Client: My target is a DUF7668 domain-containing protein from Gammaproteobacteria: MKKPTIESSQEELIAFVRDWIDLCASGEAEYAFSFLDEPLDNSRSKWSLEDFEMVRFDHFGDNQLPVITSPLTVTGVLRNDIFEYDNGSGWGVEYDLPLNGVVSDFTLLFDFLKHGEDLRVILDDCHVM

The starting antibody Fv is: VH: QVQLVQSGAEVKKPGASVKVSCKASGYTLTIKLLHWVRQAPGQRLEWMGWINPSSGNTKYSQKFQGRVTITRDTSASTAYMELSSLRSEDTAVYYCAGDDPSLLDYLALAYWGQGTLVTVSS VL: DIQMTQSPSTLSASVGDRVTITCRASQSIYSELAWYQQKPGKAPKLLIYDASKLASGVPSRFSGSGSGTEFTLTISSLQPDDFATYYCQQDYLPPATFGQGTKVEIK

How does it sit?

Consultant: The structures and binding effects here are computed estimates that still need experimental confirmation. Numbering is sequential along each chain.

Heavy Leu33, Trp50, Tyr106 and Leu107 cover a helical patch formed by target Glu30, Tyr31, Ser34 and Phe35. Beside it, heavy Lys59 and light Pro94 meet target Glu28. Heavy Leu104 and light Glu32, Asp50 and Tyr92 hold the target's N-terminal loop.

Client: Heavy Tyr106, in CDR-H3, rests against target Ser34 and Phe35. Does Y106L compromise recognition?

Consultant: Yes, predicted recognition is badly compromised, and no reliable pose emerges. In this setting, leucine may not make up for the ring's broad packing surface.

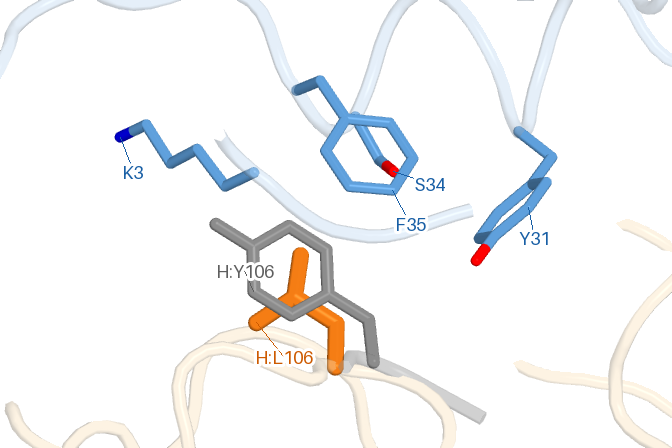
Heavy Y106L is overlaid on the earlier pose, with the old side chain gray, the new one orange, and target Lys3, Tyr31, Ser34 and Phe35 blue. Throughout, dashed lines are the polar contacts of just the one model drawn; the text counts only contacts that most of the models share.

Client: Light Asp50, in CDR-L2, forms a salt bridge with target Lys2. Is D50Y likely to reinforce the interaction?

Consultant: No, it likely undermines it severely. The binder's placement becomes uncertain, plausibly because the lysine loses its charge partner.

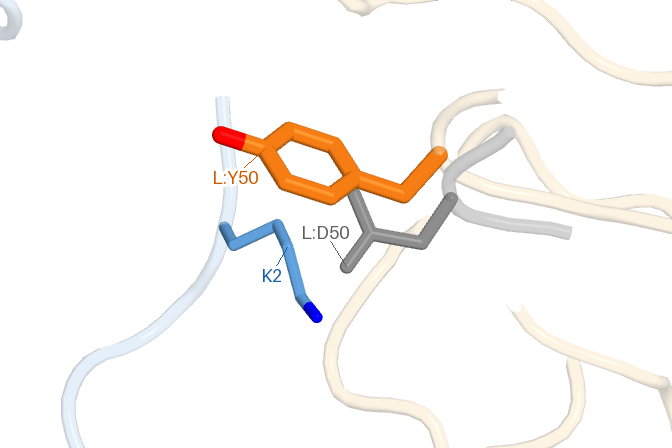
Light D50Y is overlaid on the earlier pose beside target Lys2.

Client: Heavy Lys32, in CDR-H1, sits near the like charge of target Lys3. Does changing it along with that CDR-H3 tyrosine, as heavy K32R/Y106L, hurt binding?

Consultant: No, it is predicted to help, and this becomes the template for further mutations. Heavy Arg32 remains near target Lys3, but hydrogen-bonds to the backbone of target Ser34, Phe35 and Leu36 and forms a salt bridge with Asp37. The pose shifts: heavy Leu106 lies against target Tyr31, Ser34 and Phe35, heavy Asn52 bonds to target Ser34, and heavy Asn57 meets target Glu30.

Since Y106L alone does poorly, arginine appears to make the difference, probably because its guanidinium can donate hydrogen bonds in several directions.

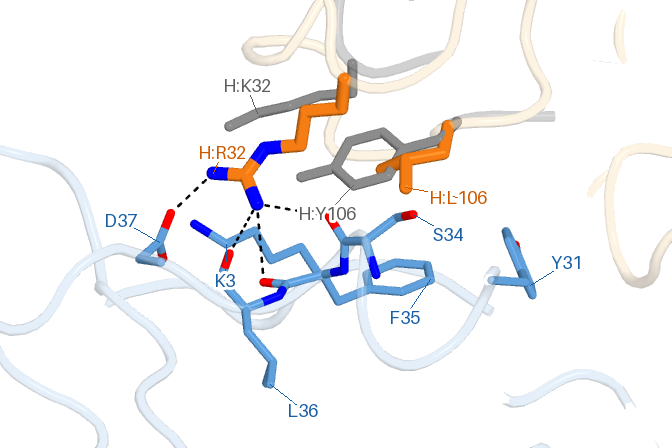
Heavy K32R/Y106L appears with target Lys3, Tyr31, Ser34, Phe35, Leu36 and Asp37.

Client: Heavy Leu104, in CDR-H3, pairs backbones with target Lys3 and touches Lys3 and Thr5. Can I order L104V without worrying about losing binding?

Consultant: No, binding is expected to drop sharply, with no dependable pose. Valine is shorter and branches next to the backbone, which may spoil both packing and pairing.

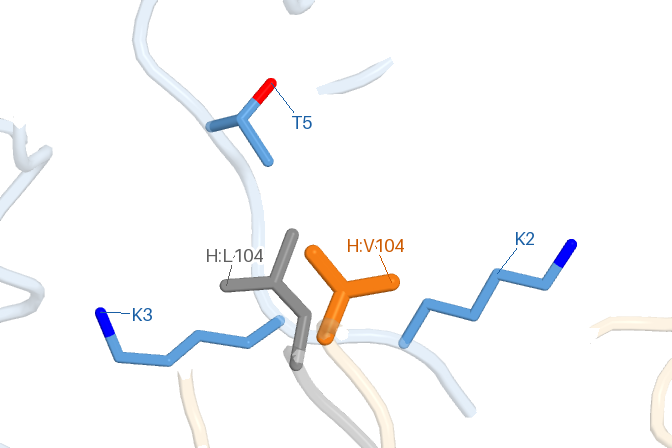
Heavy L104V appears with target Lys2, Lys3 and Thr5.

Client: Heavy Leu33, in CDR-H1, contacts target Tyr31 and Ser34. Is the L33M design a weaker or stronger partner?

Consultant: Much weaker, it appears from the prediction, which settles on no clear pose. The helix may suit leucine's branched shape better than a flexible methionine.

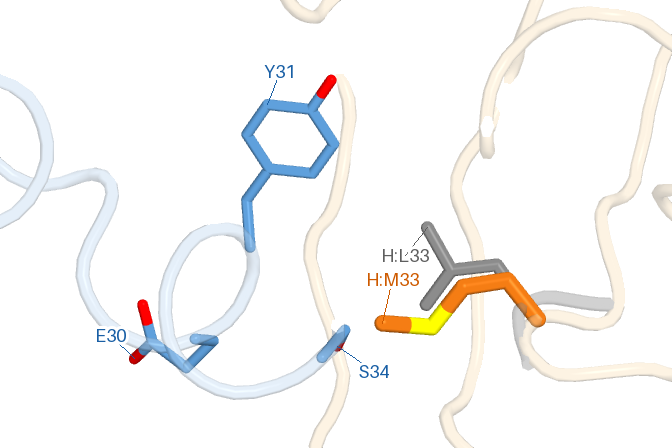
Heavy L33M is overlaid on the earlier pose near target Glu30, Tyr31 and Ser34.

Client: Heavy Leu106 now covers target Tyr31, Ser34 and Phe35. Would L106F bind better or worse than the template?

Consultant: Neither; it is modelled as about the same, so leucine stays. Phenylalanine keeps target Ser34 and Phe35 and trades Tyr31 for Lys3. Hydrogen bonds from heavy Arg32 to target Phe35 and heavy Asn52 to target Ser34 disappear, perhaps offsetting the ring's packing.

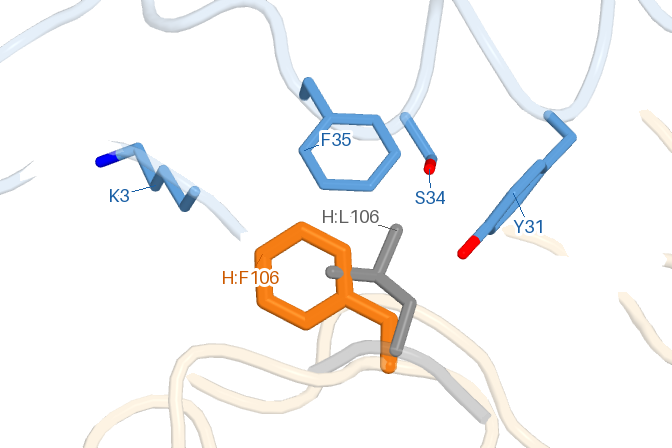
Heavy L106F appears with target Lys3, Tyr31, Ser34 and Phe35.

Client: Heavy Asn52, in CDR-H2, hydrogen-bonds to target Ser34. Does N52Q compromise recognition?

Consultant: Yes, predicted recognition suffers. Glutamine touches that serine and bonds to its backbone. Heavy Arg32 gains packing with target Lys3 and heavy Lys59 a salt bridge with target Glu30, while heavy Asn57 loses Glu30. Despite the gains, the longer amide may nudge the loop into a poorer fit.

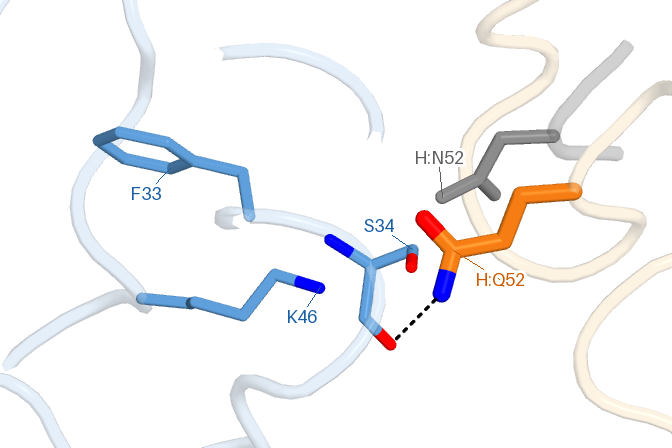
Heavy N52Q appears with target Phe33, Ser34 and Lys46.

Client: Light Asp50 pairs with target Lys2, while light Asp91, in CDR-L3, only grazes target Met1. Is light D50E/D91M likely to reinforce the interaction?

Consultant: No, the computed interaction is greatly undermined, leaving no trustworthy pose. A longer acid could misplace the salt bridge, or methionine could crowd the target's N-terminus; the effects cannot be separated.

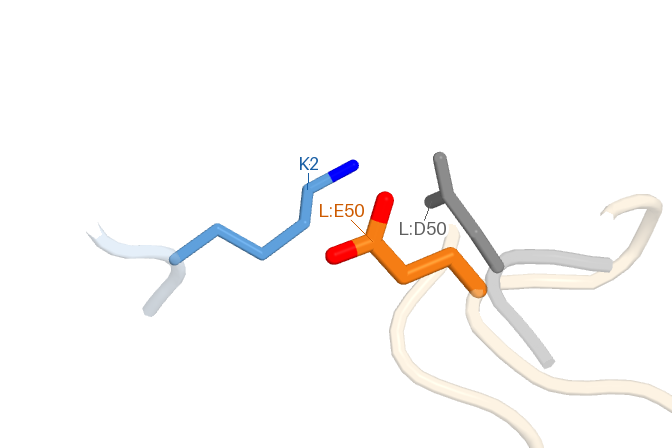
Light D50E is overlaid on the earlier pose beside target Lys2.

Client: Heavy Arg32 holds target Ser34 through Asp37, and heavy Leu104 holds target Lys3 and Thr5. Does heavy R32H/L104W hurt binding?

Consultant: Yes, it hurts predicted binding badly. In a different pose, histidine touches only target Tyr31, while tryptophan meets target Lys3, Pro4, Phe16 and Phe35. Losing the arginine's network, the backbone pairing with Lys3, or both could be responsible.

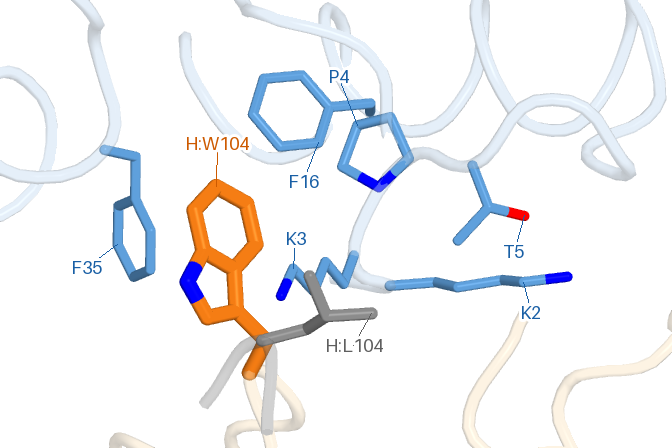
Heavy L104W appears with target Lys3, Pro4, Thr5, Phe16 and Phe35.

Client: Light Glu32, in CDR-L1, bonds to the backbone of target Met1 and lies against Met1 and Lys2. Can I safely order E32I?

Consultant: No, expect a steep drop in binding. The pose is unresolved, perhaps because isoleucine offers this positive terminus neither a negative charge nor a side-chain hydrogen bond.

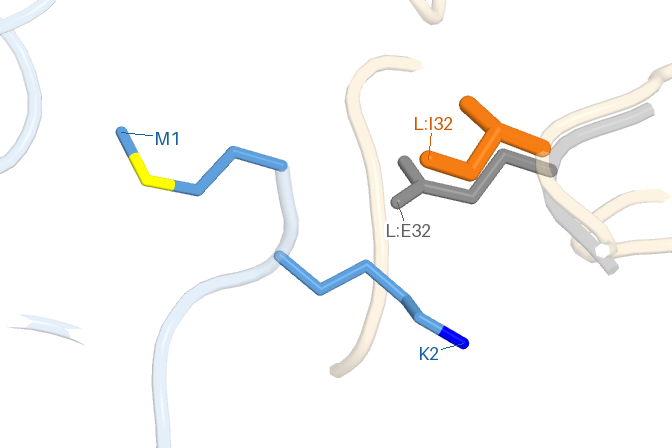
Light E32I is overlaid on the earlier pose near target Met1 and Lys2.

Client: Back to heavy Leu106, on target Tyr31, Ser34 and Phe35. Is L106W a weaker or stronger partner?

Consultant: Far weaker in the prediction, with no convincing placement. Since phenylalanine is tolerated, the likely trouble is tryptophan's bulk rather than its aromaticity.

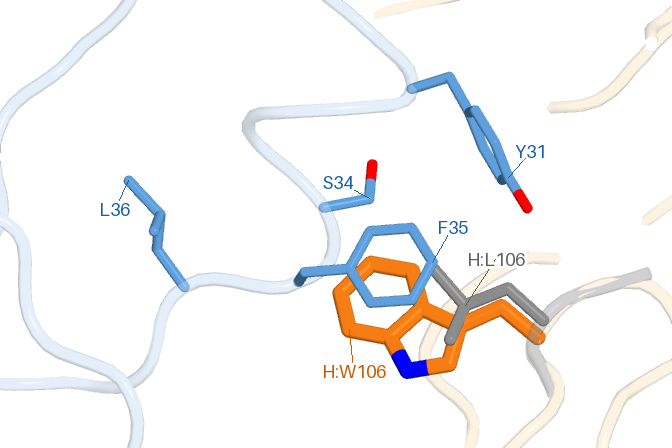
Heavy L106W is overlaid on the earlier pose near target Tyr31, Ser34, Phe35 and Leu36.

Client: Heavy Ser54, in CDR-H2, has no consistent target contact. Would S54E bind better or worse than the template?

Consultant: Better, as modelled, so it becomes the template. Glutamate reaches target Lys46 and forms a salt bridge, which apparently outweighs repulsion from nearby target Glu38.

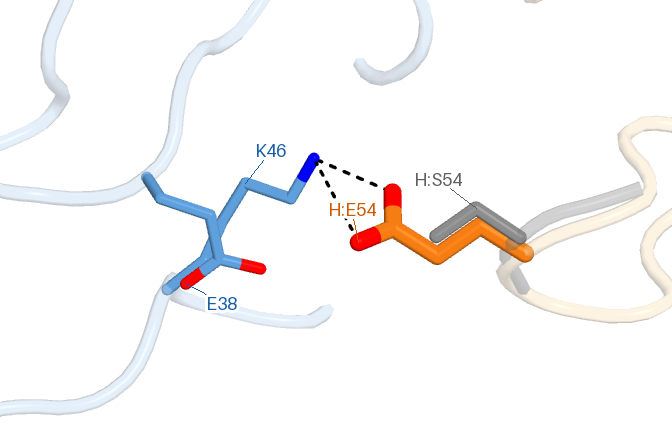
Heavy S54E appears with target Glu38 and Lys46.

Client: Does heavy L104F, replacing the leucine against target Lys3 and Thr5, compromise recognition?

Consultant: Yes, computed recognition is compromised. Phenylalanine keeps the same packing partners and backbone bond, so the contacts don't explain the loss.

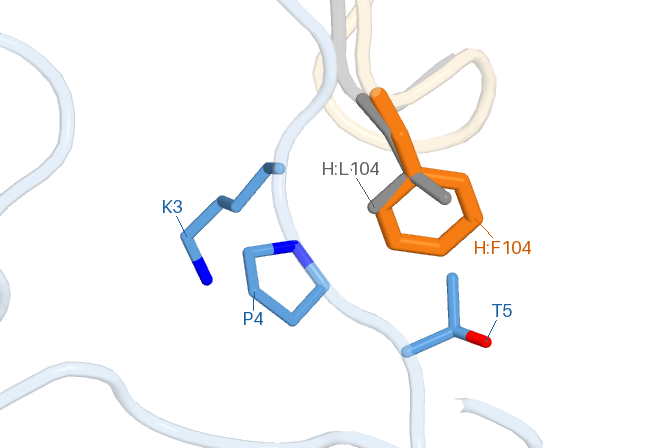
Heavy L104F appears with target Lys3, Pro4 and Thr5.

Client: Heavy Asn57, in CDR-H2, leans on target Glu30. Is N57A likely to reinforce the interaction?

Consultant: Yes, reinforcement is predicted, and the template takes this mutation. Alanine still touches that glutamate, so the contacts offer no clear reason. Possibly a methyl group sheds water more cheaply than an amide.

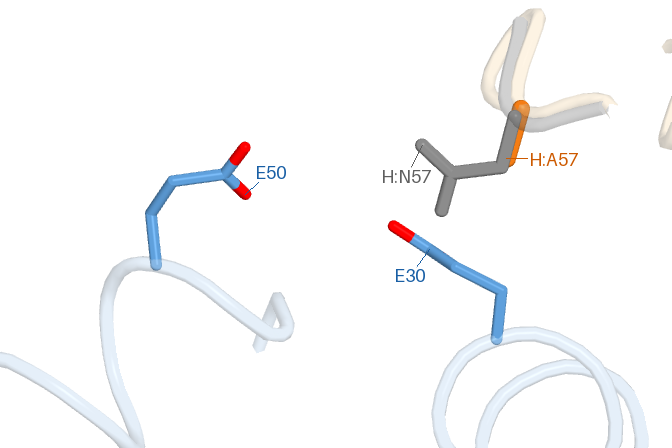
Heavy N57A appears with target Glu30 and Glu50.

Client: Light Pro95, in CDR-L3, makes no lasting contact with the target. Does P95K hurt binding?

Consultant: Yes, it hurts modelled binding, although lysine doesn't engage the target either. Light Glu32 gains a salt bridge with target Lys2 but loses its bond to Met1, while heavy Leu33 and Lys59 release target Ser34 and Gly27, respectively. Proline may be holding the loop in shape.

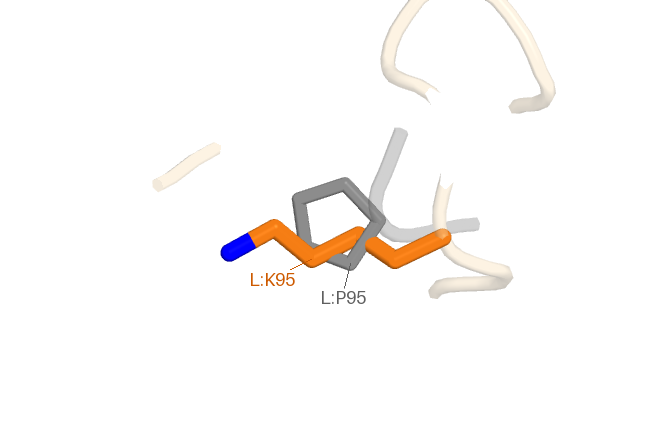
Light P95K appears with no target residue close enough to draw.

Client: Heavy Asn52 bonds to target Ser34, and heavy Asp105, in CDR-H3, just brushes target Met1. Can I order heavy N52I/D105N without risking binding?

Consultant: No, predicted binding falls a long way. Isoleucine touches target Glu30 instead of bonding to Ser34, and heavy Asn105 skims target Met1 and Tyr31. Heavy Leu33, Trp50 and Lys59 lose target Ser34, Glu30 and Gly27, respectively. The missing bond to serine may matter, but neither mutation is tested alone.

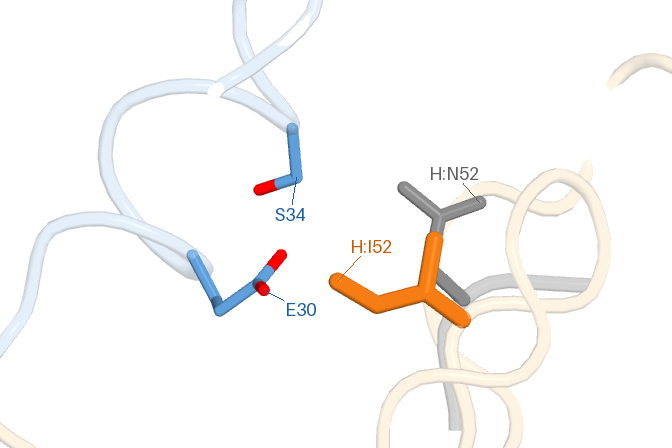
Heavy N52I appears with target Glu30 and Ser34.

Client: Heavy Leu104 bonds to the target's backbone at Lys3, and light Glu32 does so at Met1. Is heavy L104F/light E32I a weaker or stronger partner?

Consultant: Much weaker, the predictions suggest. Phenylalanine rests on target Lys3 and Thr5, and isoleucine on target Lys2, but those backbone bonds vanish. Each mutation is also unfavorable alone, so both probably contribute.

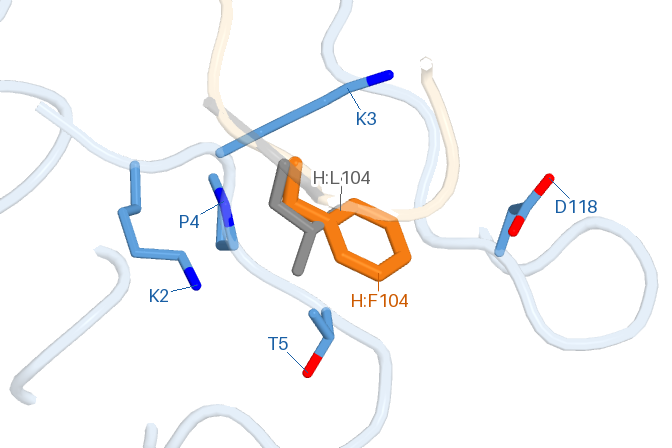
Heavy L104F appears with target Lys2, Lys3, Pro4, Thr5 and Asp118.

Client: Which design comes out best?

Consultant: Heavy K32R/S54E/N57A/Y106L, with the light chain unchanged. Its interface is confidently modelled, and it is predicted to bind far better than the start: VH: QVQLVQSGAEVKKPGASVKVSCKASGYTLTIRLLHWVRQAPGQRLEWMGWINPESGATKYSQKFQGRVTITRDTSASTAYMELSSLRSEDTAVYYCAGDDPSLLDLLALAYWGQGTLVTVSS VL: DIQMTQSPSTLSASVGDRVTITCRASQSIYSELAWYQQKPGKAPKLLIYDASKLASGVPSRFSGSGSGTEFTLTISSLQPDDFATYYCQQDYLPPATFGQGTKVEIK

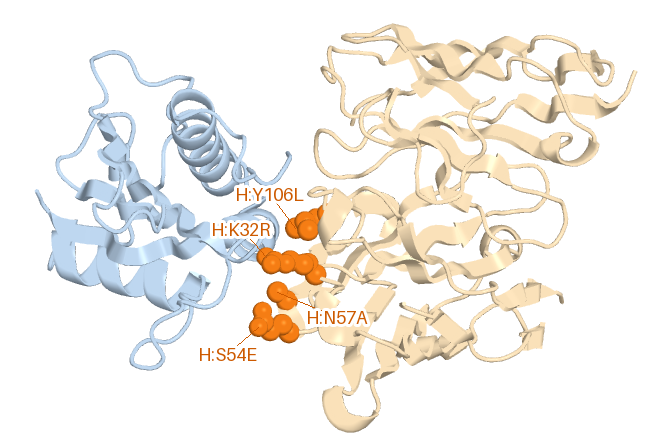
The whole final complex shows the target in pale blue, the binder in pale orange, and side chains that differ from the start as orange spheres.

Client: So what does this target want from a binder?

Consultant: The predictions favor hydrophobic cover over the helix around target Tyr31, from heavy Leu33, Trp50 and Leu107 and light Pro94. Leucine or phenylalanine suits heavy 106, given heavy Arg32 to grip the target's backbone at the helix end and pair with its Asp37.

Around that patch, they favor heavy Asn52 for target Ser34, a small alanine at heavy 57, and complementary charges: heavy Glu54 for target Lys46 and heavy Lys59 for target Glu28. The target's positive N-terminal loop is best met by the acidic light Glu32 and Asp50, with backbone pairing from heavy Leu104 and light Tyr92.

They disfavor swapping those light-chain acids for uncharged, bulky side chains, resizing heavy Leu104, lengthening heavy Asn52, and placing methionine at heavy 33 or tryptophan at heavy 106. Light Pro95 also looks worth keeping, even without a steady contact of its own.